User: A proline on a helix of bacterial pyridoxal phosphate homeostasis protein meets two tyrosines of my nanobody. What surrounds it?

Target: MSIADNLAIIREKIAAAARRAGRDPAEVRLVAVSKTKPAEAVDEAARAGQRLFGENYVQEFTAKAPAVREAVEWHFIGHLQSNKVKSLAGLVSMIHSVDRLSLAEEIDRQWGRLGAVCDILVQVNIAGEATKSGTSAAELVALVRAVAALPHLRVQGLMTMPPFFDDPEGARPYFRQLKRLAGIVAAEGIPNVAMAELSMGMSGDFEAAVEEGATLVRVGTALFGEREYRL

Starting nanobody: EVQLVESGGGLVQPGGSLTLSCAASGFPRTPAYMAWYRQAPGKKRELVAGITQLGVIQYMDSVKGRFTISRDNAKNSVYLQMNSLRAEDTAVYYCATLEIIRRLNSLVWGQGTLVTVSS

Computed backbone of the complex, before any changes:
């Protein structure tokens, strides 16, 4: 099936899941996860109407972005090392993976040099897996308060990546917990913080994520397929 | 409205040098990214060198050590110093800048300047 066919299927599934949960489908945006895909795959998806793409690796992104011919919006959704932040400055509209103050301080510095503000999501490691990125639920409020004091970034919500489950229902409690944590953060009344975005749900479980309140779903394989590509 | 004006192309012998210049006008802010691309006959247009507003630089492998990209943010200009030119560097060279409208990134292209390297 073509990327255009896959995109239509995914959008209908998002809309149906939103309606099942009593939500307006327009509240949910698809982030097309383009890691390991060439610029021509991004252009193909963009010609089919997809505008928003997510990249995981800075070196791949910096090579790919100039090769994409269509007008697209870029989010960075992968683990971000502080020394790579400079390479993203001015080229991405949102970073989903902020999980520590030192990273936020580097984003603030680099966007500050542009006279610009970076939208960010704070990544939460809900399961507590030592091998995964993300701040703990216990440290979340303190991190958001510290990050919100930085003038060149704007906290727009939270992101999580649950453990893998064969049954997408296994991920649902994690999505529910992220929404609950967003409510806790919002109740703190921290200036310059919005909990407008919940970035959660991937190819295997995005319908459950939408039902639980996702506003950004990150779909790669279901959109681009498993076709062999070279960068 | 927005315009990119390239200059500096021409005929040069192998081993020679050229400097390409590109001035960008009509942009509401300093361009976040400026670059040189090239297109040889029968080939796809390819990135030669790019430079961000903050000075992060990228080169294609075959030009590393021979070409130098630089920019002047106050003039919205980008330069490509090409040294040790080879026949395979023969191409139309295009200046490009990144235009960002409502978070959408797209490249705006100049008309191109021809570089010919032949004995």
């Amino acid at each position: 099936m073509s990327i255009a066919d896959n995109l239509a299927i995914i959008r209908e599934k998002i809309a149906a899941a939103a309606r099942r949960a009593g939500r307006d489908p327009a509240e949910v945006r698809l982030v097309a996860v383009s890691k390991t895909k060439p610029a021509e795959a991004v252009d193909e998806a963009a010609r089919a109407g997809q505008r928003l793409f997510g990249e995981n690796y800075v070196q791949e992104f910096t090579a790919k972005a100039p090769a994409v011919r269509e007008a697209v919006e870029w989010h960075f959704i992968g683990h971000l090392q502080s020394n790579k932040v400079k390479s993203l400055a001015g080229l991405v509209s949102m970073i989903h993976s902020v999980d520590r103050l030192s990273l936020a301080e580097e984003i603030d510095r680099q966007w500050g040099r542009l006279g610009a503000v970076c939208d960010i999501l704070v990544q939460v490691n809900i399961a507590g897996e030592a091998t995964k990125s993300g701040t703990s639920a216990a440290e979340l409020v303190a991190l958001v308060r510290a990050v919100a004091a930085l003038p060149h970034l704007r906290v727009q919500g939270l992101m999580t990546m649950p453990p893998f489950f064969d049954d997408p229902e296994g991920a649902r409690p994690y999505f529910r917990q992220l929404k609950r944590l967003a409510g806790i953060v919002a109740a703190e009344g921290i200036p310059n913080v919005a909990m407008a975005e919940l970035s959660m749900g991937m190819s295997g479980d995005f319908e459950a994520a939408v039902e639980e309140g996702a506003t950004l779903v990150r779909v790669g394989t279901a959109l681009f397929g498993e076709r062999e590509y070279r960068l | 409205e927005v315009q990119l004006v390239e200059s500096g192309g021409g005929l040069v012998q192998p081993g020679g040098s050229l400097t390409l210049s590109c001035a960008a006008s009509g942009f509401p802010r300093t361009p976040a990214y400026m670059a040189w691309y090239r297109q040889a006959p029968g080939k796809k247009r390819e990135l030669v060198a790019g430079i961000t507003q903050l000075g992060v630089i990228q080169y294609m492998d075959s030009v590393k050590g021979r070409f130098t990209i630089s920019r002047d943010n106050a003039k919205n200009s980008v330069y490509l110093q090409m040294n040790s030119l080879r026949a395979e560097d023969t191409a139309v060279y295009y200046c490009a800048t990144l235009e960002i409208i409502r978070r959408l990134n797209s490249l705006v292209w100049g008309q191109g300047t021809l570089v010919t390297v032949s004995s």

Reply: Numbering each chain sequentially, that is target Pro66. Binder Tyr33 rests against it, and Tyr37 hydrogen-bonds to its backbone. CDR3 follows the target strand around Val72, while CDR2 reaches target Lys86 and Leu114. All structures and outcomes here are computed, so experiments might disagree.

User: Binder Leu104 touches target Arg51, Ala71, Val72 and Glu73. Is proline in its place likely to make the binder stickier?

Reply: No, likely far less sticky, so the starting design remains the parent, the one we build on. No reliable bound arrangement emerges. Proline may distort the backbone beside binder Asn105, which hydrogen-bonds to target Val72.

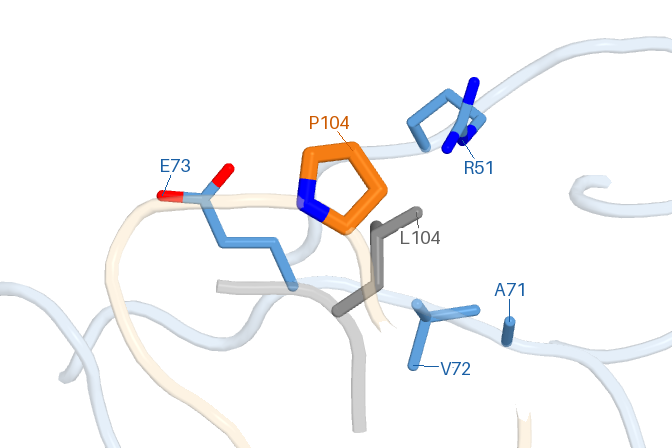
Proline (orange) in place of binder Leu104 (gray), with target Arg51, Ala71, Val72 and Glu73 (blue). These views use one predicted model apiece and draw its polar contacts as dashes; some don't hold up in repeat predictions, and the text doesn't count them.

User: Binder Ser106 touches target Ala71. With lysine in its place, would the binder hold on more firmly?

Reply: Yes, more firmly in the prediction, and this variant becomes the parent. Lysine still touches Ala71, while binder Leu98 gains target Ala65 and binder Arg103 loses target Ser93. The loop may settle differently, though the contacts give no clear cause.

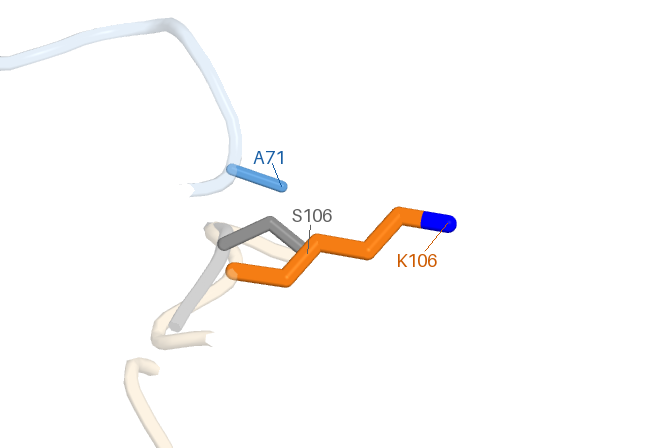
Lysine in place of binder Ser106, with target Ala71.

User: Binder Arg29 has no lasting target contact. Should a variant with tyrosine in its place bind worse than the parent?

Reply: Yes, it is predicted to bind worse, so arginine stays. Tyrosine finds no steady partner either, and binder Arg103 regains target Ser93. Neither observation explains the decline.

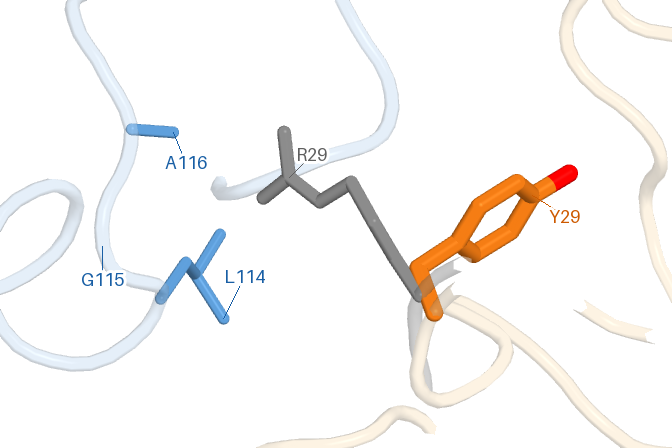
Tyrosine in place of binder Arg29, with target Leu114, Gly115 and Ala116.

User: I'm worried that proline in place of Leu104 might wreck binding in this parent, where leucine still touches target Arg51, Ala71, Val72 and Glu73. Should I be?

Reply: Yes, predicted binding worsens sharply, and leucine stays. Again the binder cannot be placed with confidence, suggesting that Lys106 does not compensate for proline.

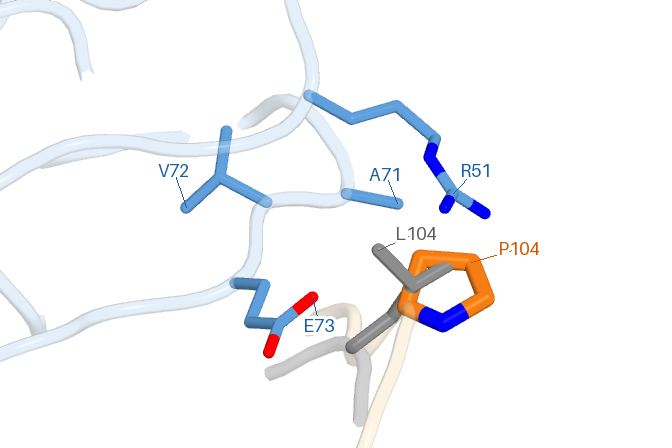
Proline in place of binder Leu104, with target Arg51, Ala71, Val72 and Glu73.

User: Binder Leu107 lies against target Arg69. Is aspartate in its place likely to make the binder stickier?

Reply: No, likely far less sticky, so the parent stands. There is no dependable pose to read contacts from. Although aspartate could pair with arginine, leucine's nonpolar contact may matter more here.

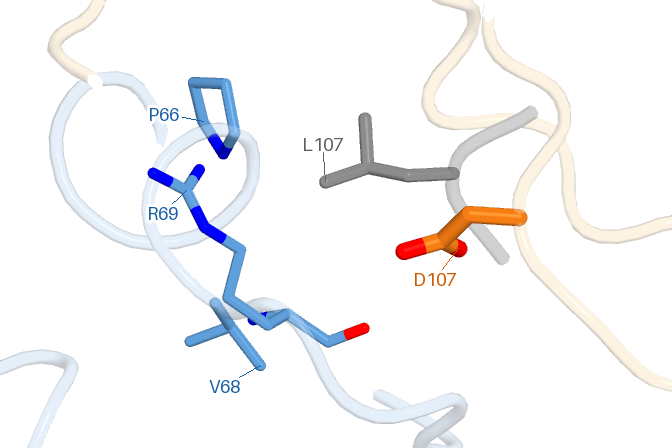
Aspartate in place of binder Leu107, overlaid on the parent's pose, with target Pro66, Val68 and Arg69.

User: Binder Gln53 touches target Leu114. Would isoleucine in its place give a firmer hold?

Reply: No, the modelled hold is less firm, and glutamine stays. Isoleucine also touches Leu114, so the contacts leave the loss unexplained. A greasy neighbour does not automatically call for a greasy partner.

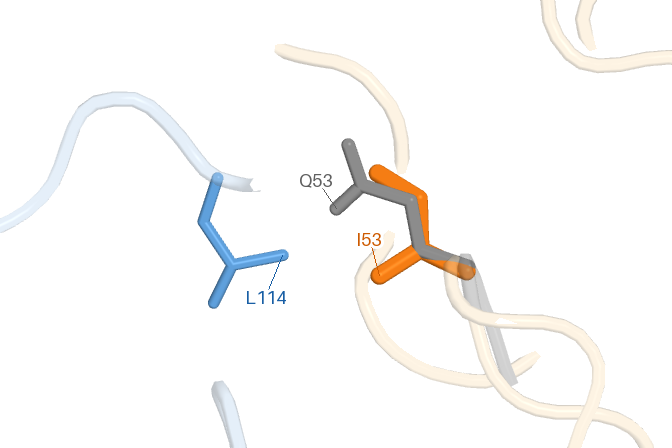
Isoleucine in place of binder Gln53, with target Leu114.

User: Binder Leu98 rests on target Ala65. I'm deciding what to keep, so should phenylalanine in its place bind worse than the parent?

Reply: No, it is expected to bind better, and it becomes the parent. The ring reaches target Leu91, which binder Ile100 stops touching. It may fit this nonpolar patch better than leucine does.

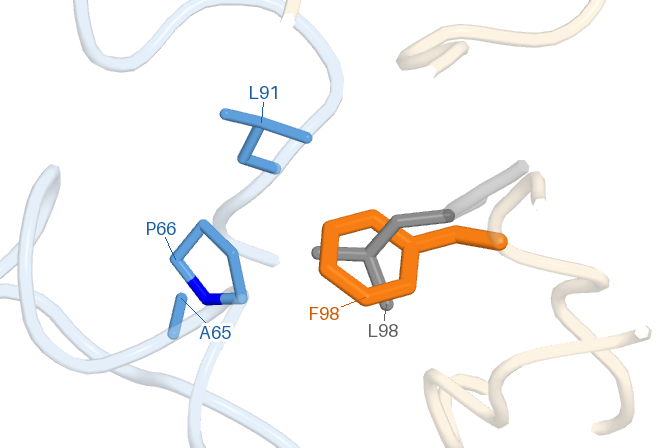
Phenylalanine in place of binder Leu98, with target Ala65, Pro66 and Leu91.

User: Given that contact with target Leu91, should I worry about isoleucine in place of Phe98?

Reply: No, predicted binding is about the same, though the parent keeps phenylalanine. Isoleucine only grazes Leu91. Binder Trp109 now touches target Arg69, and binder Arg45 brings a like charge near that arginine. Apparently neither a ring nor close packing on Leu91 is essential.

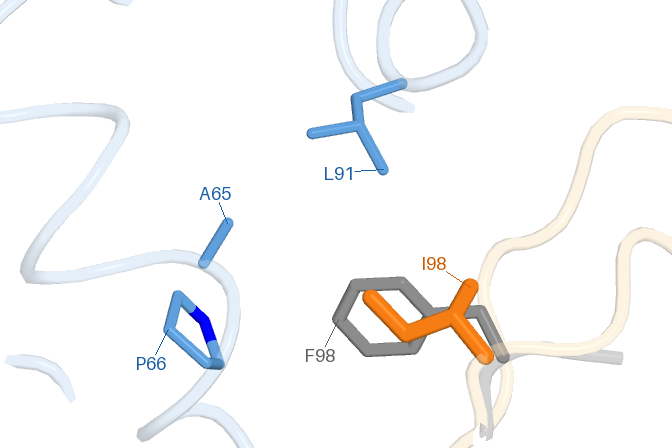
Isoleucine in place of binder Phe98, with target Ala65, Pro66 and Leu91.

User: Binder Arg103 touches target Glu73 and Ser93, forms salt bridges with Glu73 and Asp119, and sits near positively charged Arg154. Is lysine in its place likely to be stickier?

Reply: No, likely unchanged, so arginine stays. Lysine still touches Glu73 and Ser93, but loses both the salt bridges and the approach to Arg154. Lost attraction and relieved repulsion may cancel.

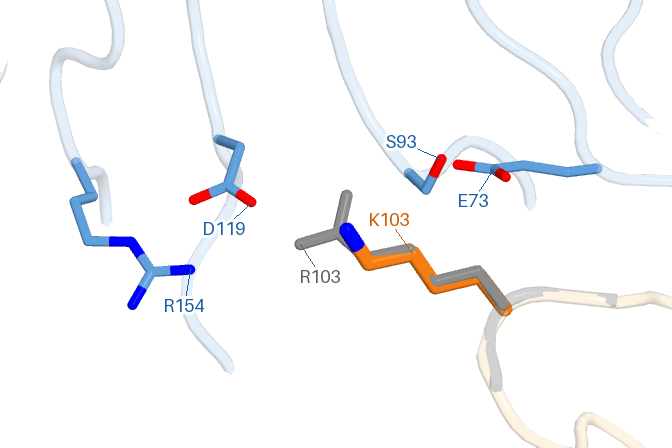
Lysine in place of binder Arg103, with target Glu73, Ser93, Asp119 and Arg154.

User: Binder Asn105 pairs backbone to backbone with target Val72 and hydrogen-bonds to the backbone of target Leu91. Would glutamine in its place hold more firmly?

Reply: Yes, the computed hold is firmer, making this the parent. The Val72 bond persists and the Leu91 bond goes. Elsewhere, binder Arg29 hydrogen-bonds to the backbone of target Leu114, and binder Trp109 meets target Arg69. The benefit may come from a shift in how the whole binder sits.

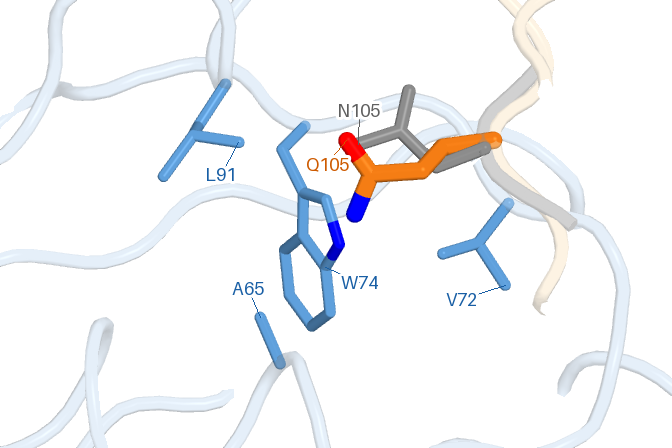
Glutamine in place of binder Asn105, with target Ala65, Val72, Trp74 and Leu91.

User: Binder Gln58 hydrogen-bonds to the backbone of target Thr62. Should a variant with phenylalanine in its place bind worse than the parent?

Reply: Yes, far worse by prediction, so the change is dropped. The ring finds no stable contact, although the backbone of binder Leu54 gains a hydrogen bond to target Lys86. Phenylalanine's side chain cannot replace the Thr62 bond, which probably contributes to the loss.

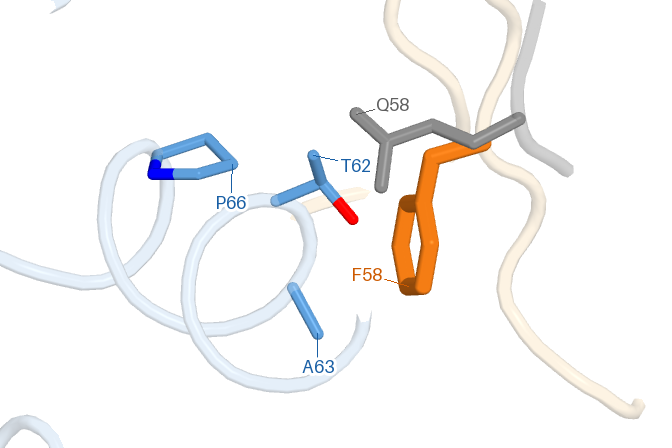
Phenylalanine in place of binder Gln58, with target Thr62, Ala63 and Pro66.

User: Binder Val56 leans on target Lys86. I'm worried isoleucine in its place might wreck binding. Should I be?

Reply: No, it seems to leave predicted binding alone, and valine stays. Isoleucine touches the same lysine, so its extra carbon apparently adds little.

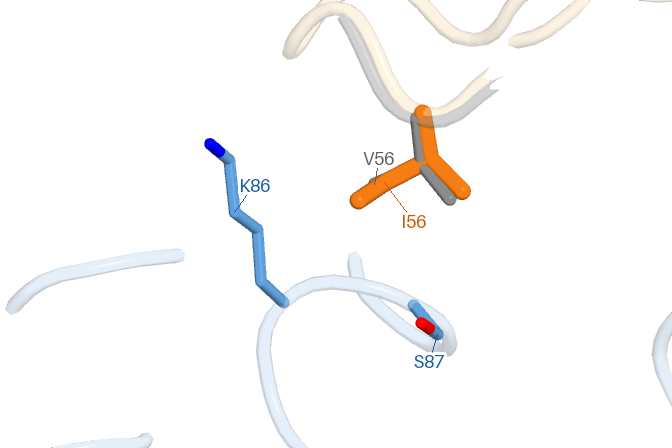
Isoleucine in place of binder Val56, with target Lys86 and Ser87.

User: Is leucine in place of Val56, at that same Lys86 contact, likely to make the binder stickier?

Reply: No, likely unchanged, and the parent stands. Leucine reaches target Ser87 as well as Lys86, while binder Arg29 loses its bond to target Leu114. These may offset each other, or the position may simply be tolerant.

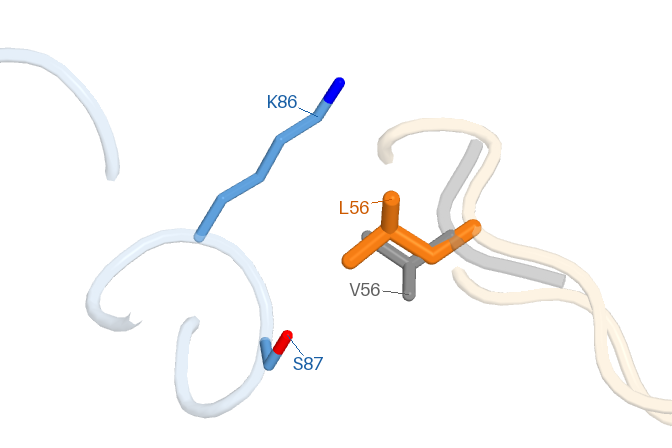
Leucine in place of binder Val56, with target Lys86 and Ser87.

User: With glutamate in place of Val56, which touches target Lys86, would the binder hold more firmly?

Reply: No, it is predicted to hold about as firmly as before, so valine remains. Glutamate keeps the contact, forms a salt bridge with Lys86 and hydrogen-bonds to target Ser87. The cost of stripping water from the charges may consume the gain.

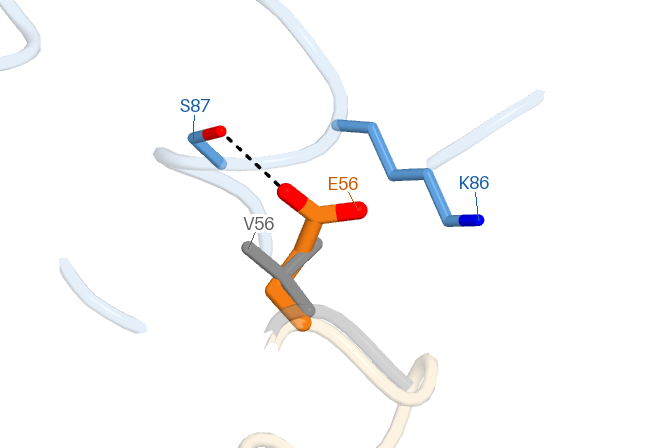
Glutamate in place of binder Val56, with target Lys86 and Ser87.

User: Binder Leu104 now touches target Arg51, Ala71 and Val72. Should lysine in its place bind worse than the parent?

Reply: Yes, predicted binding is far worse, and leucine stays. Lysine keeps those contacts but puts a positive charge beside Arg51, and binder Leu107 loses target Arg69. Repulsion plausibly unsettles the loop.

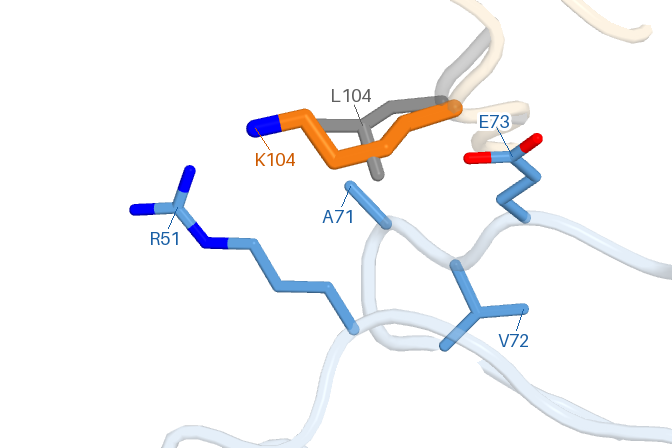
Lysine in place of binder Leu104, with target Arg51, Ala71, Val72 and Glu73.

User: Which design comes out best overall?

Reply: The one with phenylalanine in place of Leu98, glutamine in place of Asn105 and lysine in place of Ser106. It is predicted to bind far better than the start, with a confidently modelled interface.

Final nanobody: EVQLVESGGGLVQPGGSLTLSCAASGFPRTPAYMAWYRQAPGKKRELVAGITQLGVIQYMDSVKGRFTISRDNAKNSVYLQMNSLRAEDTAVYYCATFEIIRRLQKLVWGQGTLVTVSS

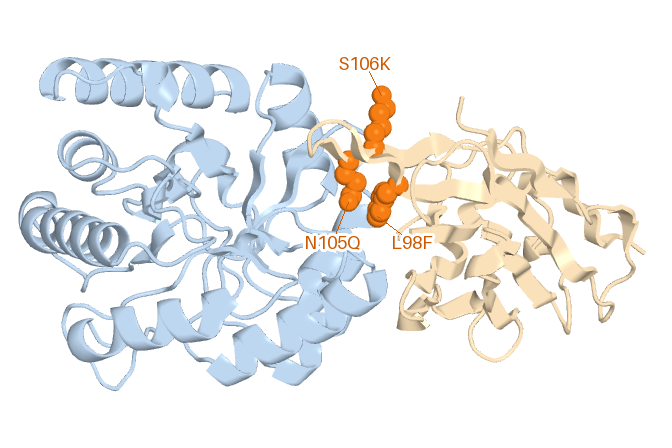
The final complex, with the target pale blue, the binder pale orange and the changed side chains as orange spheres.

User: What does this target want from a binder?

Reply: The predictions favor a CDR3 that pairs its backbone with target Val72 through position 105, where glutamine beats asparagine, followed by lysine rather than serine at 106. They favor nonpolar leucines at 104 and 107, against target Arg51 and Arg69, and phenylalanine or isoleucine at 98, near target Leu91.

Outside CDR3, they favor keeping binder Arg29, Gln53 and especially Gln58, with its hydrogen bond to target Thr62. Binder Tyr33 and Tyr37 at target Pro66, and binder Leu54 against the target helices, also form the interface, but no variant tests them.

Binder position 56 tolerates valine, isoleucine, leucine or glutamate, and 103 takes arginine or lysine, so an extra salt bridge need not improve predicted binding. The changes to avoid most are proline or lysine at 104, aspartate at 107 and phenylalanine at 58.